# Nanobody mutations at a mixed polar and aromatic site on a bacterial ribosome-associated protein

The site on this bacterial ribosome-associated protein posed a problem of mixed chemistry. Acidic side chains and exposed backbone, which give up water at a cost unless a partner replaces their hydrogen bonds, lay alongside a tyrosine ring and aliphatic side chains. The binder, a 126-residue nanobody, had to accommodate both kinds of surface.

Target sequence: MIEFELSSEYIELIKLLKRLQLVESGGQAKLVVDEGYVLLNGEVEYRKRAKIRPGDIIEFDGQKILVK

Starting nanobody sequence: QVQLVESGGGLVQPGGSLRLSCAASGSIFSLVAMGWYRQAPGKQRELVAHITSYGSTDYADSVKGRFTISRDNAKNTVYLQMNSLKPEDTAVYYCNEVILRWDDDTPIPTPTPRSWGQGTQVTVSS

Folding the sequences together gives this model.
């Protein structure tokens, strides 16, 4: 499990994926979200700019990310 | 989405080896987990191995120690090296993308609802 600590109120989903280096570019982040490979709190998330807040859990490519 | 072409199957004797290949097309291959599945006549398709985009692997108990999954992201290809083959390994083998959902600390592989390829037949018989 990866823990990610927010310094702001929220982070956009695709920015989080890039920040954690789970993808190499914003284009890749958009692609994996658009194609349904990213889960937010157990459900597939298709919104590229979903606002991720403390307490949210992201799952992608075998990684589980707790945002706090 | 990827298009998937499996190859490398054949007829081998028990104890033999085969190397399967899965050629994928599309831009997403290097970003997602991939898996090998098999389906014997009259049975459900089952996952035998999966590999994440960064190379972490897992195997079904029935093939652990005998099969090795690997990938070459530059060539959009996933492989299955099958050693010490047994008659019960006889099946059509397919590759596909895998979504890993977590149940507590255990990742649960789920195949995507993508189109399956034609597969490649593996027959282990004396």
């Amino acid at each position: 499990m990866i823990e990610f600590e927010l310094s702001s109120e929220y982070i956009e989903l695709i920015k989080l994926l890039k920040r954690l280096q789970l993808v190499e570019s914003g284009g890749q982040a958009k692609l994996v979200v658009d194609e349904g490979y990213v889960l937010l709190n157990g459900e597939v998330e298709y919104r590229k700019r979903a606002k991720i807040r403390p307490g949210d859990i992201i799952e992608f490519d075998g990684q589980k990310i707790l945002v706090k | 989405q990827v298009q998937l072409v499996e190859s490398g199957g054949g007829l081998v004797q028990p104890g033999g080896s085969l190397r399967l290949s899965c050629a994928a097309s599309g831009s997403i291959f290097s970003l997602v987990a991939m898996g090998w599945y098999r389906q014997a006549p009259g049975k459900q398709r089952e996952l035998v191995a999966h590999i994440t985009s960064y190379g972490s692997t897992d195997y079904a108990d029935s093939v652990k120690g005998r099969f090795t999954i690997s990938r070459d992201n530059a060539k959009n290809t996933v492989y299955l090296q099958m050693n010490s083959l047994k008659p019960e390994d006889t099946a059509v083998y397919y590759c596909n993308e895998v979504i890993l959902r977590w149940d507590d600390d255990t990742p649960i592989p789920t195949p995507t609802p993508r189109s399956w390829g034609q597969g490649t037949q593996v027959t282990v018989s004396s």

All structures and binding effects reported here, however plausible, were computed and not measured. Residues were numbered sequentially along each chain, without an antibody numbering scheme.

In the starting model, the nanobody's CDR1 loop lay against a target helix (Q28 to E35), Y37 and D61. CDR2 met target D61 and Q63, while CDR3 reached from target Y37, L39 and G42 across to E59, G62 and K64. Each candidate was made from, and compared with, the best design up to that point, called the working design.

## 1. P107L

With P107L, the predicted association with the target improved. The CDR3 proline had made no persistent contact, whereas leucine rested against target G62. Binder W102 exchanged its packing on G62 for a hydrogen bond to that residue's backbone, and binder Y54 lost its hydrogen bond to target Q63. Glycine leaves the main chain accessible, which may have let leucine approach closely. P107L entered the working design.

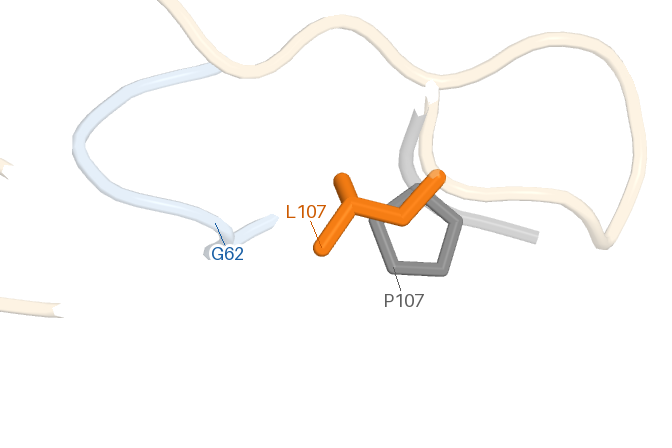
P107L beside target G62, with the old side chain in gray, the new one in orange and the target in blue. Throughout, dashed lines are the polar contacts of just the one model drawn; the text goes by what most predictions agree on, which may be fewer bonds.

## 2. S53Y and R114S

The S53Y/R114S form was predicted to perform far worse than the working design. S53 in CDR2 had hydrogen-bonded to target D61 through both backbone and side chain, while R114 in CDR3 only grazed target Y37. The candidate could not be placed reliably on the target. Crowding by tyrosine was a plausible cause, but the two mutations were not separated, and neither was kept.

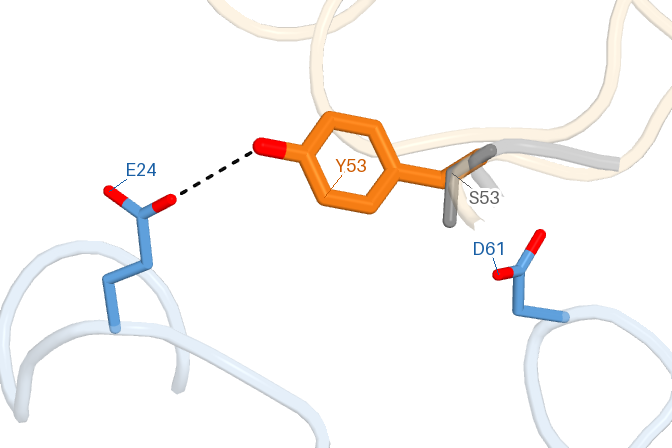
S53Y with target E24 and D61.

## 3. S53K

For S53K, modelled binding was looser. Lysine kept the backbone hydrogen bond to target D61, lay along F60 and D61, and hydrogen-bonded to the backbone of L22. However, the serine hydroxyl's bond disappeared, and binder Y54 lost its contacts with target D61 and Q63. New packing by binder L100 and T112 evidently did not compensate, so serine stayed.

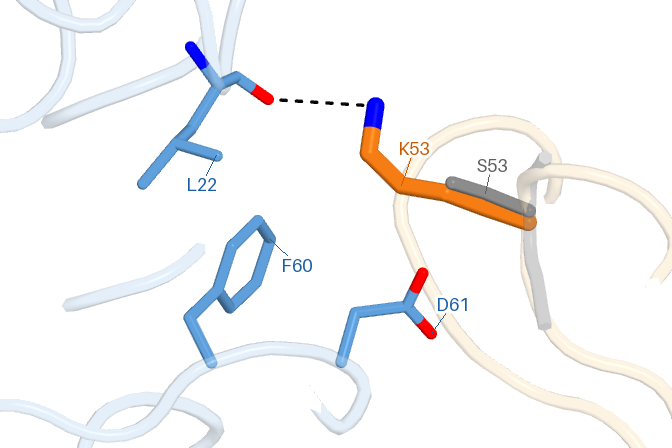
S53K with target L22, F60 and D61.

## 4. W102I

The predicted change in binding for W102I was a large decrease. This CDR3 tryptophan had packed against target E59 and K64, with hydrogen bonds from its own backbone to E59 and to the backbone of target G62. No dependable pose emerged for isoleucine, whose side chain cannot hydrogen-bond and may have suited this polar patch poorly. Tryptophan was retained.

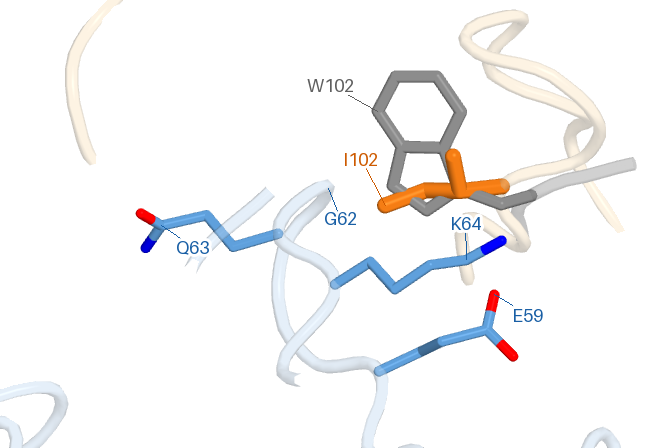
W102I with target E59, G62, Q63 and K64.

## 5. V32K

Once V32K was introduced, the nanobody was expected to bind more loosely. Binder V32 in CDR1 had rested on target Y37, and the lysine variant's placement was uncertain. A long, charged side chain probably fitted less well there than a compact nonpolar one. The mutation was dropped.

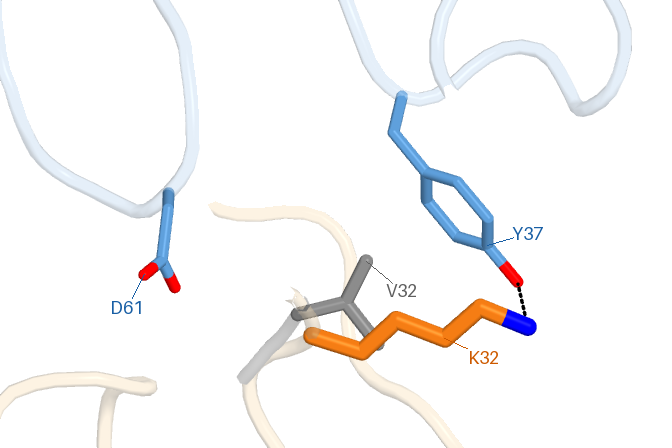
Binder V32K with target Y37 and D61.

## 6. S53D

With S53D, the computed association deteriorated sharply, and no reliable pose was found. Aspartate replaced a hydroxyl that had bonded to target D61 with a second carboxylate. Charge repulsion probably compounded the loss of that bond, and serine again remained.

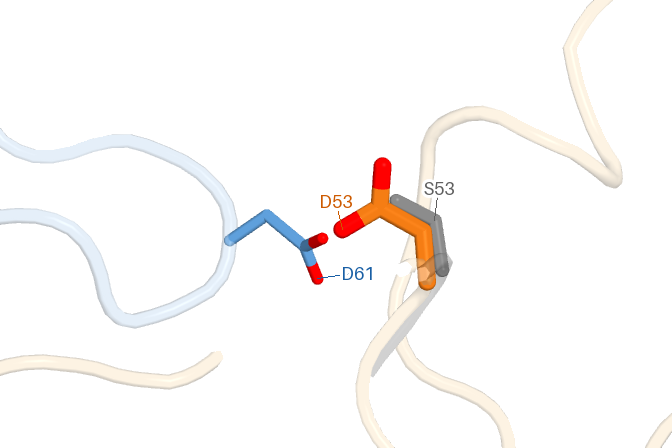
S53D beside target D61.

## 7. I28Q and W102T

The I28Q/W102T form was predicted to perform on a par with the working design. In CDR1, I28 had packed against target L31, V32, E35 and Y37. Glutamine kept only L31 and Y37 but added a hydrogen bond to the latter. Threonine at 102 preserved the backbone bond to target E59 and the packing on K64, and gained a side-chain bond to E59 while losing the bond to G62. Binder R114 also bonded to the backbone of target E35.

The pair was not adopted. Its contrast with W102I suggested that hydrogen bonding at 102 mattered more than bulk, although I28Q could have offset a loss.

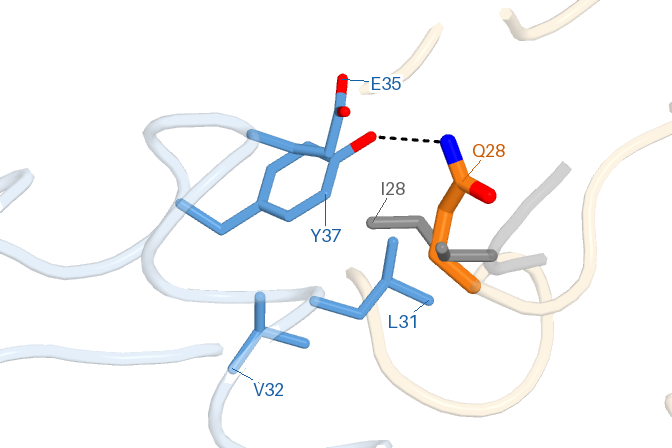
Binder I28Q with target L31, V32, E35 and Y37.

## 8. T112V

For T112V, modelled binding was essentially unchanged. The CDR3 threonine had only brushed target Y37. Valine, similar in shape but nonpolar, packed against it, while binder L107 lost contact with target G62. The two changes may have cancelled, and threonine was kept.

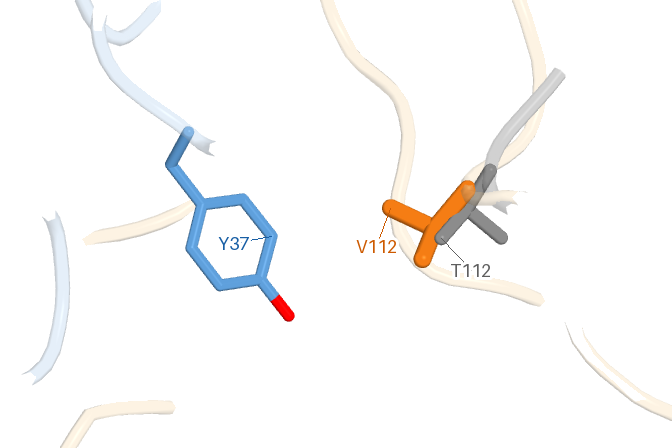
T112V beside target Y37.

## 9. I99N

The predicted change in binding for I99N was a decrease. Both isoleucine and asparagine at this CDR3 position lay against target Y37, so the contacts did not explain the result. An amide may have paid to shed water without gaining a hydrogen bond. Isoleucine stayed.

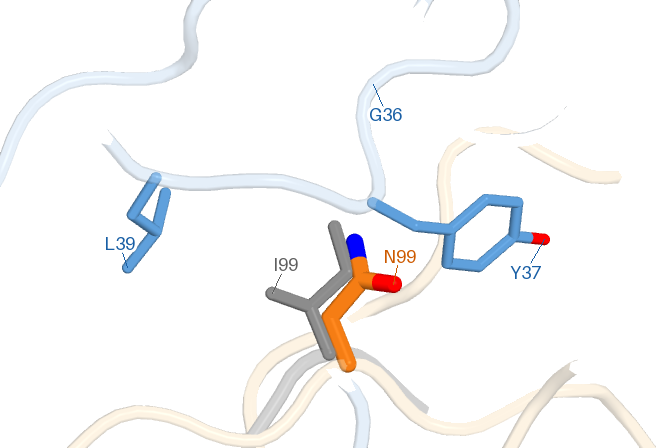
I99N with target G36, Y37 and L39.

## 10. S53V

Once S53V was introduced, the nanobody was expected to bind more loosely. Valine kept the backbone bond to target D61 but offered only packing in place of the hydroxyl's bond. Binder A33 and Y54 also lost hydrogen bonds to D61, and L107 left target G62, although T112 gained packing on target Y37. Even a small substitute thus appeared to unsettle the network around D61, and it was discarded.

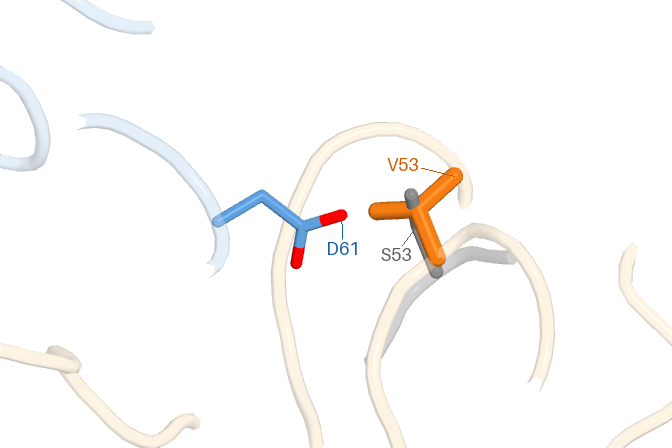
S53V beside target D61.

## 11. I28L and L100E

With I28L and L100E, the computed association deteriorated greatly, leaving no trustworthy pose. Binder I28 had lain against the target helix and Y37, and L100 in CDR3 against target G62. Glutamate may have been repelled by nearby target D61, but the altered branching at 28 could also have contributed. Neither mutation was carried forward.

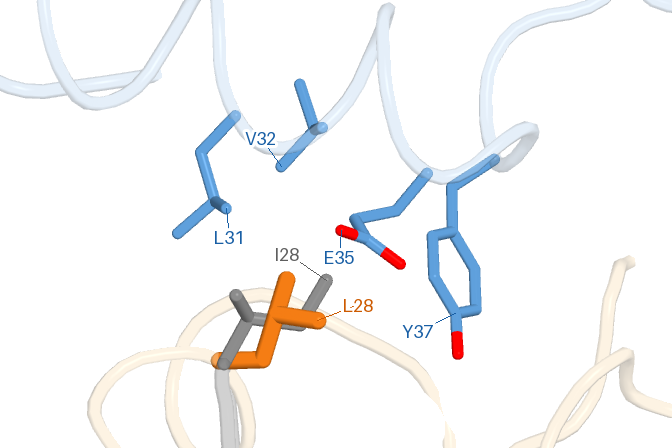
Binder I28L with target L31, V32, E35 and Y37.

## 12. T52V and S53V

The T52V/S53V form was predicted to perform worse than the working design, and its pose was uncertain. Two CDR2 hydroxyls were removed: that of T52, a residue in marginal contact with target D61, and that of S53, which had bonded to it. S53V alone had already been unfavorable, so the effect of T52V remained unclear. Both were set aside.

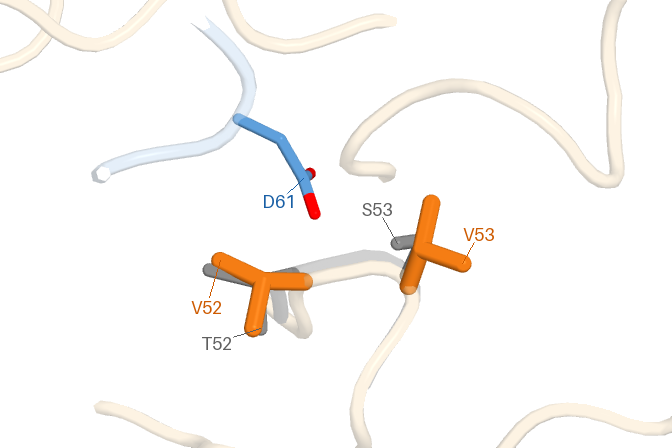
T52V and S53V beside target D61.

## 13. V32H and L107Q

For V32H with L107Q, modelled binding was much looser. Binder V32 had packed on target Y37 and L107 on target G62, and the candidate had no well-defined placement. Both mutations made a nonpolar contact residue polar, so either could have been responsible. The working design stood.

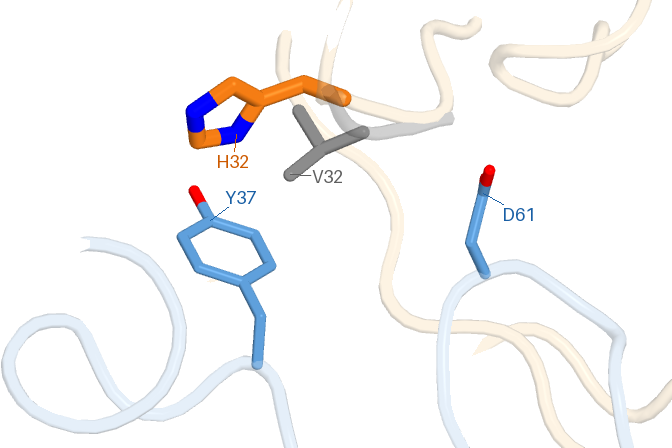
Binder V32H laid onto the earlier design's pose, with target Y37 and D61.

## 14. Y54R

The predicted change in binding for Y54R was a large decrease. This CDR2 tyrosine had lain against target D61 and Q63 and hydrogen-bonded to the D61 backbone. Arginine gave no reliable pose despite the nearby acid, suggesting that the ring's shape and hydrogen bond mattered more than opposite charge. Tyrosine was retained.

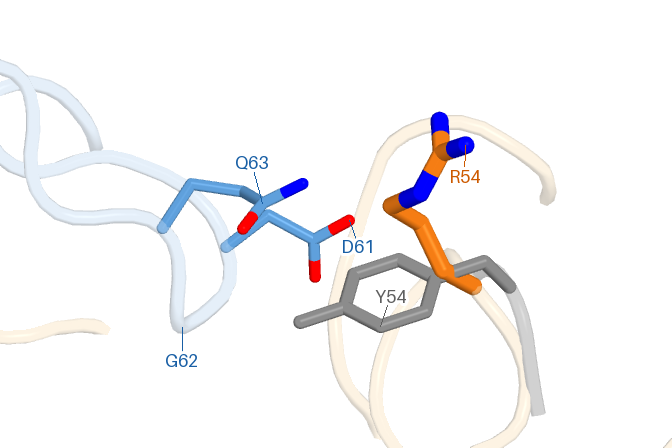
Y54R laid onto the earlier design's pose, with target D61, G62 and Q63.

## 15. V32M and W102K

Once V32M and W102K were introduced, the nanobody was expected to bind far more loosely, and its placement became doubtful. Methionine lengthened the side chain that had met target Y37. Lysine replaced the ring against target E59 and K64, where it could have met both attraction and repulsion. The loss could not be assigned to either mutation, and both were dropped.

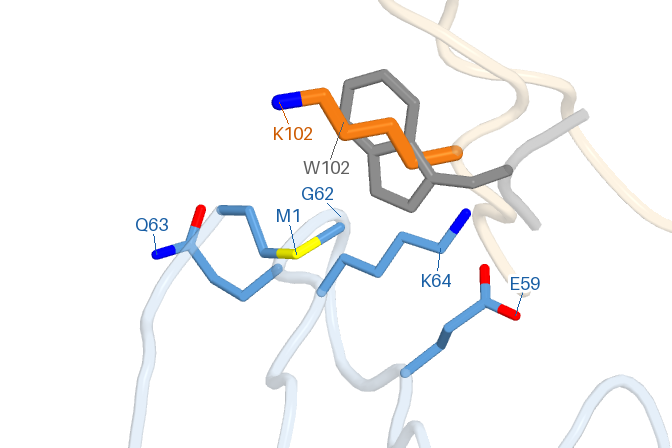
W102K with target M1, E59, G62, Q63 and K64.

## 16. L100F

With L100F, the computed association deteriorated. Leucine had fitted against target G62, whereas phenylalanine yielded no dependable pose. Since both are nonpolar, the larger, rigid ring was the likely difficulty so close to the target backbone. Leucine stayed.

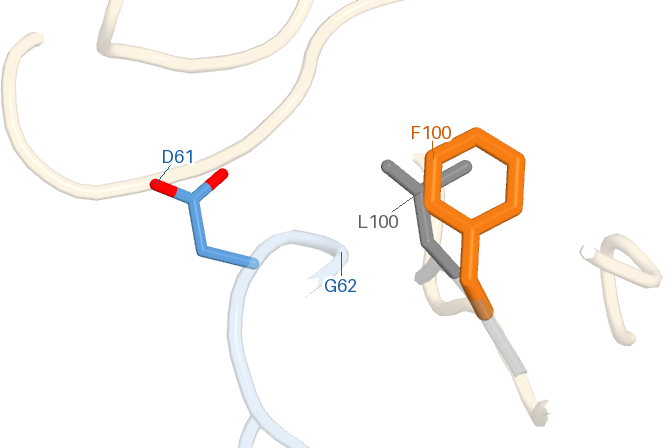
L100F with target D61 and G62.

## 17. A33P

The A33P form was predicted to perform better than the working design. Alanine in CDR1 had made a backbone hydrogen bond to target D61. Proline, which lacks an amide hydrogen, packed against D61 instead, and binder T52 gained packing there too. A closer fit, perhaps with a stiffer loop, apparently outweighed the lost bond. A33P joined P107L in the working design.

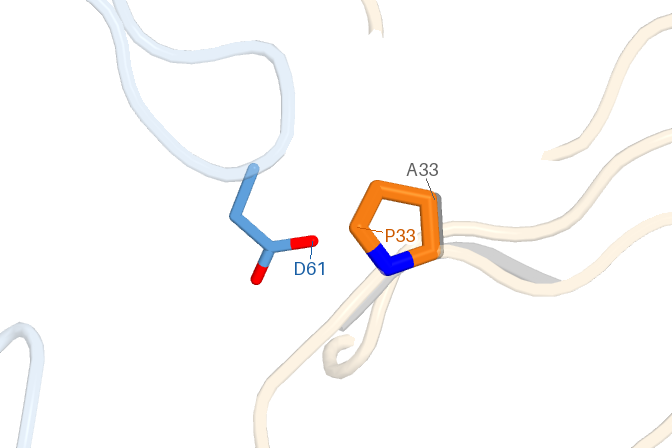
A33P beside target D61.

## 18. P33I and R101P

For P33I with R101P, modelled binding was much looser, with no reliable pose. P33 had rested on target D61, while R101 in CDR3 had lain on target L39 and hydrogen-bonded to the G42 backbone. Proline at 101 could not reproduce that reach and may have bent the loop, but isoleucine at 33 could also have interfered. Neither was kept.

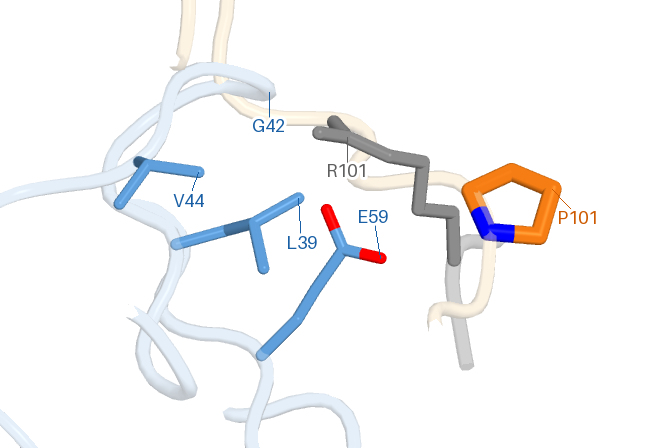
R101P laid onto the earlier design's pose, with target L39, G42, V44 and E59.

## 19. E97Y and V98L

The predicted change in binding for E97Y with V98L was an increase. In CDR3, tyrosine packed against target Y37 as glutamate had, and position 98 stayed at the fringe of that residue. Binder T112 gained packing on Y37, while L107 lost contact with target G62. Replacing a carboxylate with an aromatic ring beside Y37 may have helped, but neither mutation was tested alone. Both were carried forward.

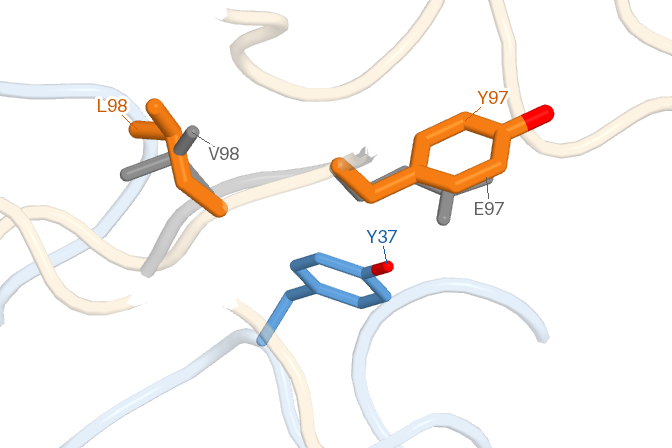
E97Y and V98L beside target Y37.

## The final design and what the target favors

The best design overall combined A33P, E97Y, V98L and P107L. Its predicted binding was far better than that of the starting nanobody, and its interface was modelled with confidence.

Final nanobody sequence: QVQLVESGGGLVQPGGSLRLSCAASGSIFSLVPMGWYRQAPGKQRELVAHITSYGSTDYADSVKGRFTISRDNAKNTVYLQMNSLKPEDTAVYYCNYLILRWDDDTLIPTPTPRSWGQGTQVTVSS

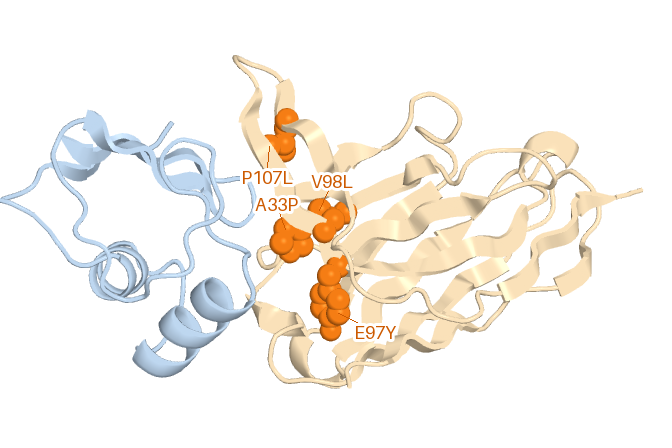
The final complex, with the target in pale blue, the nanobody in pale orange and the side chains that differ from the start as orange spheres.

The predictions favored an interface built around target Y37 and D61. Y37 was surrounded by binder I28, V32, Y97, I99 and T112, with a hydrogen bond from R114, which also formed a salt bridge to target E35. Binder I28 and L31 covered the adjoining helix. This region preferred compact nonpolar side chains at 32 and 99 to lysine and asparagine, respectively, and accepted an aromatic ring at 97 alongside V98L.

At target D61, the predictions favored a small hydrogen-bond donor at binder position 53, tyrosine at 54 and proline at 33. Every tested replacement of S53 was unfavorable, and positive charge at 53 or 54 was no substitute for the existing fit.

Along the rest of CDR3, the models favored leucine over phenylalanine at 100, against target G62, and leucine over proline at 107, although that residue's G62 contact was absent from the final model. R101 linked the loop to target L39 and G42, but was never varied alone. Position 102, facing target E59 and K64, appeared to suit tryptophan or possibly threonine, both able to hydrogen-bond. The clearest choices to avoid, judging from the predictions for single mutations, were aspartate at 53, arginine at 54 and isoleucine at 102.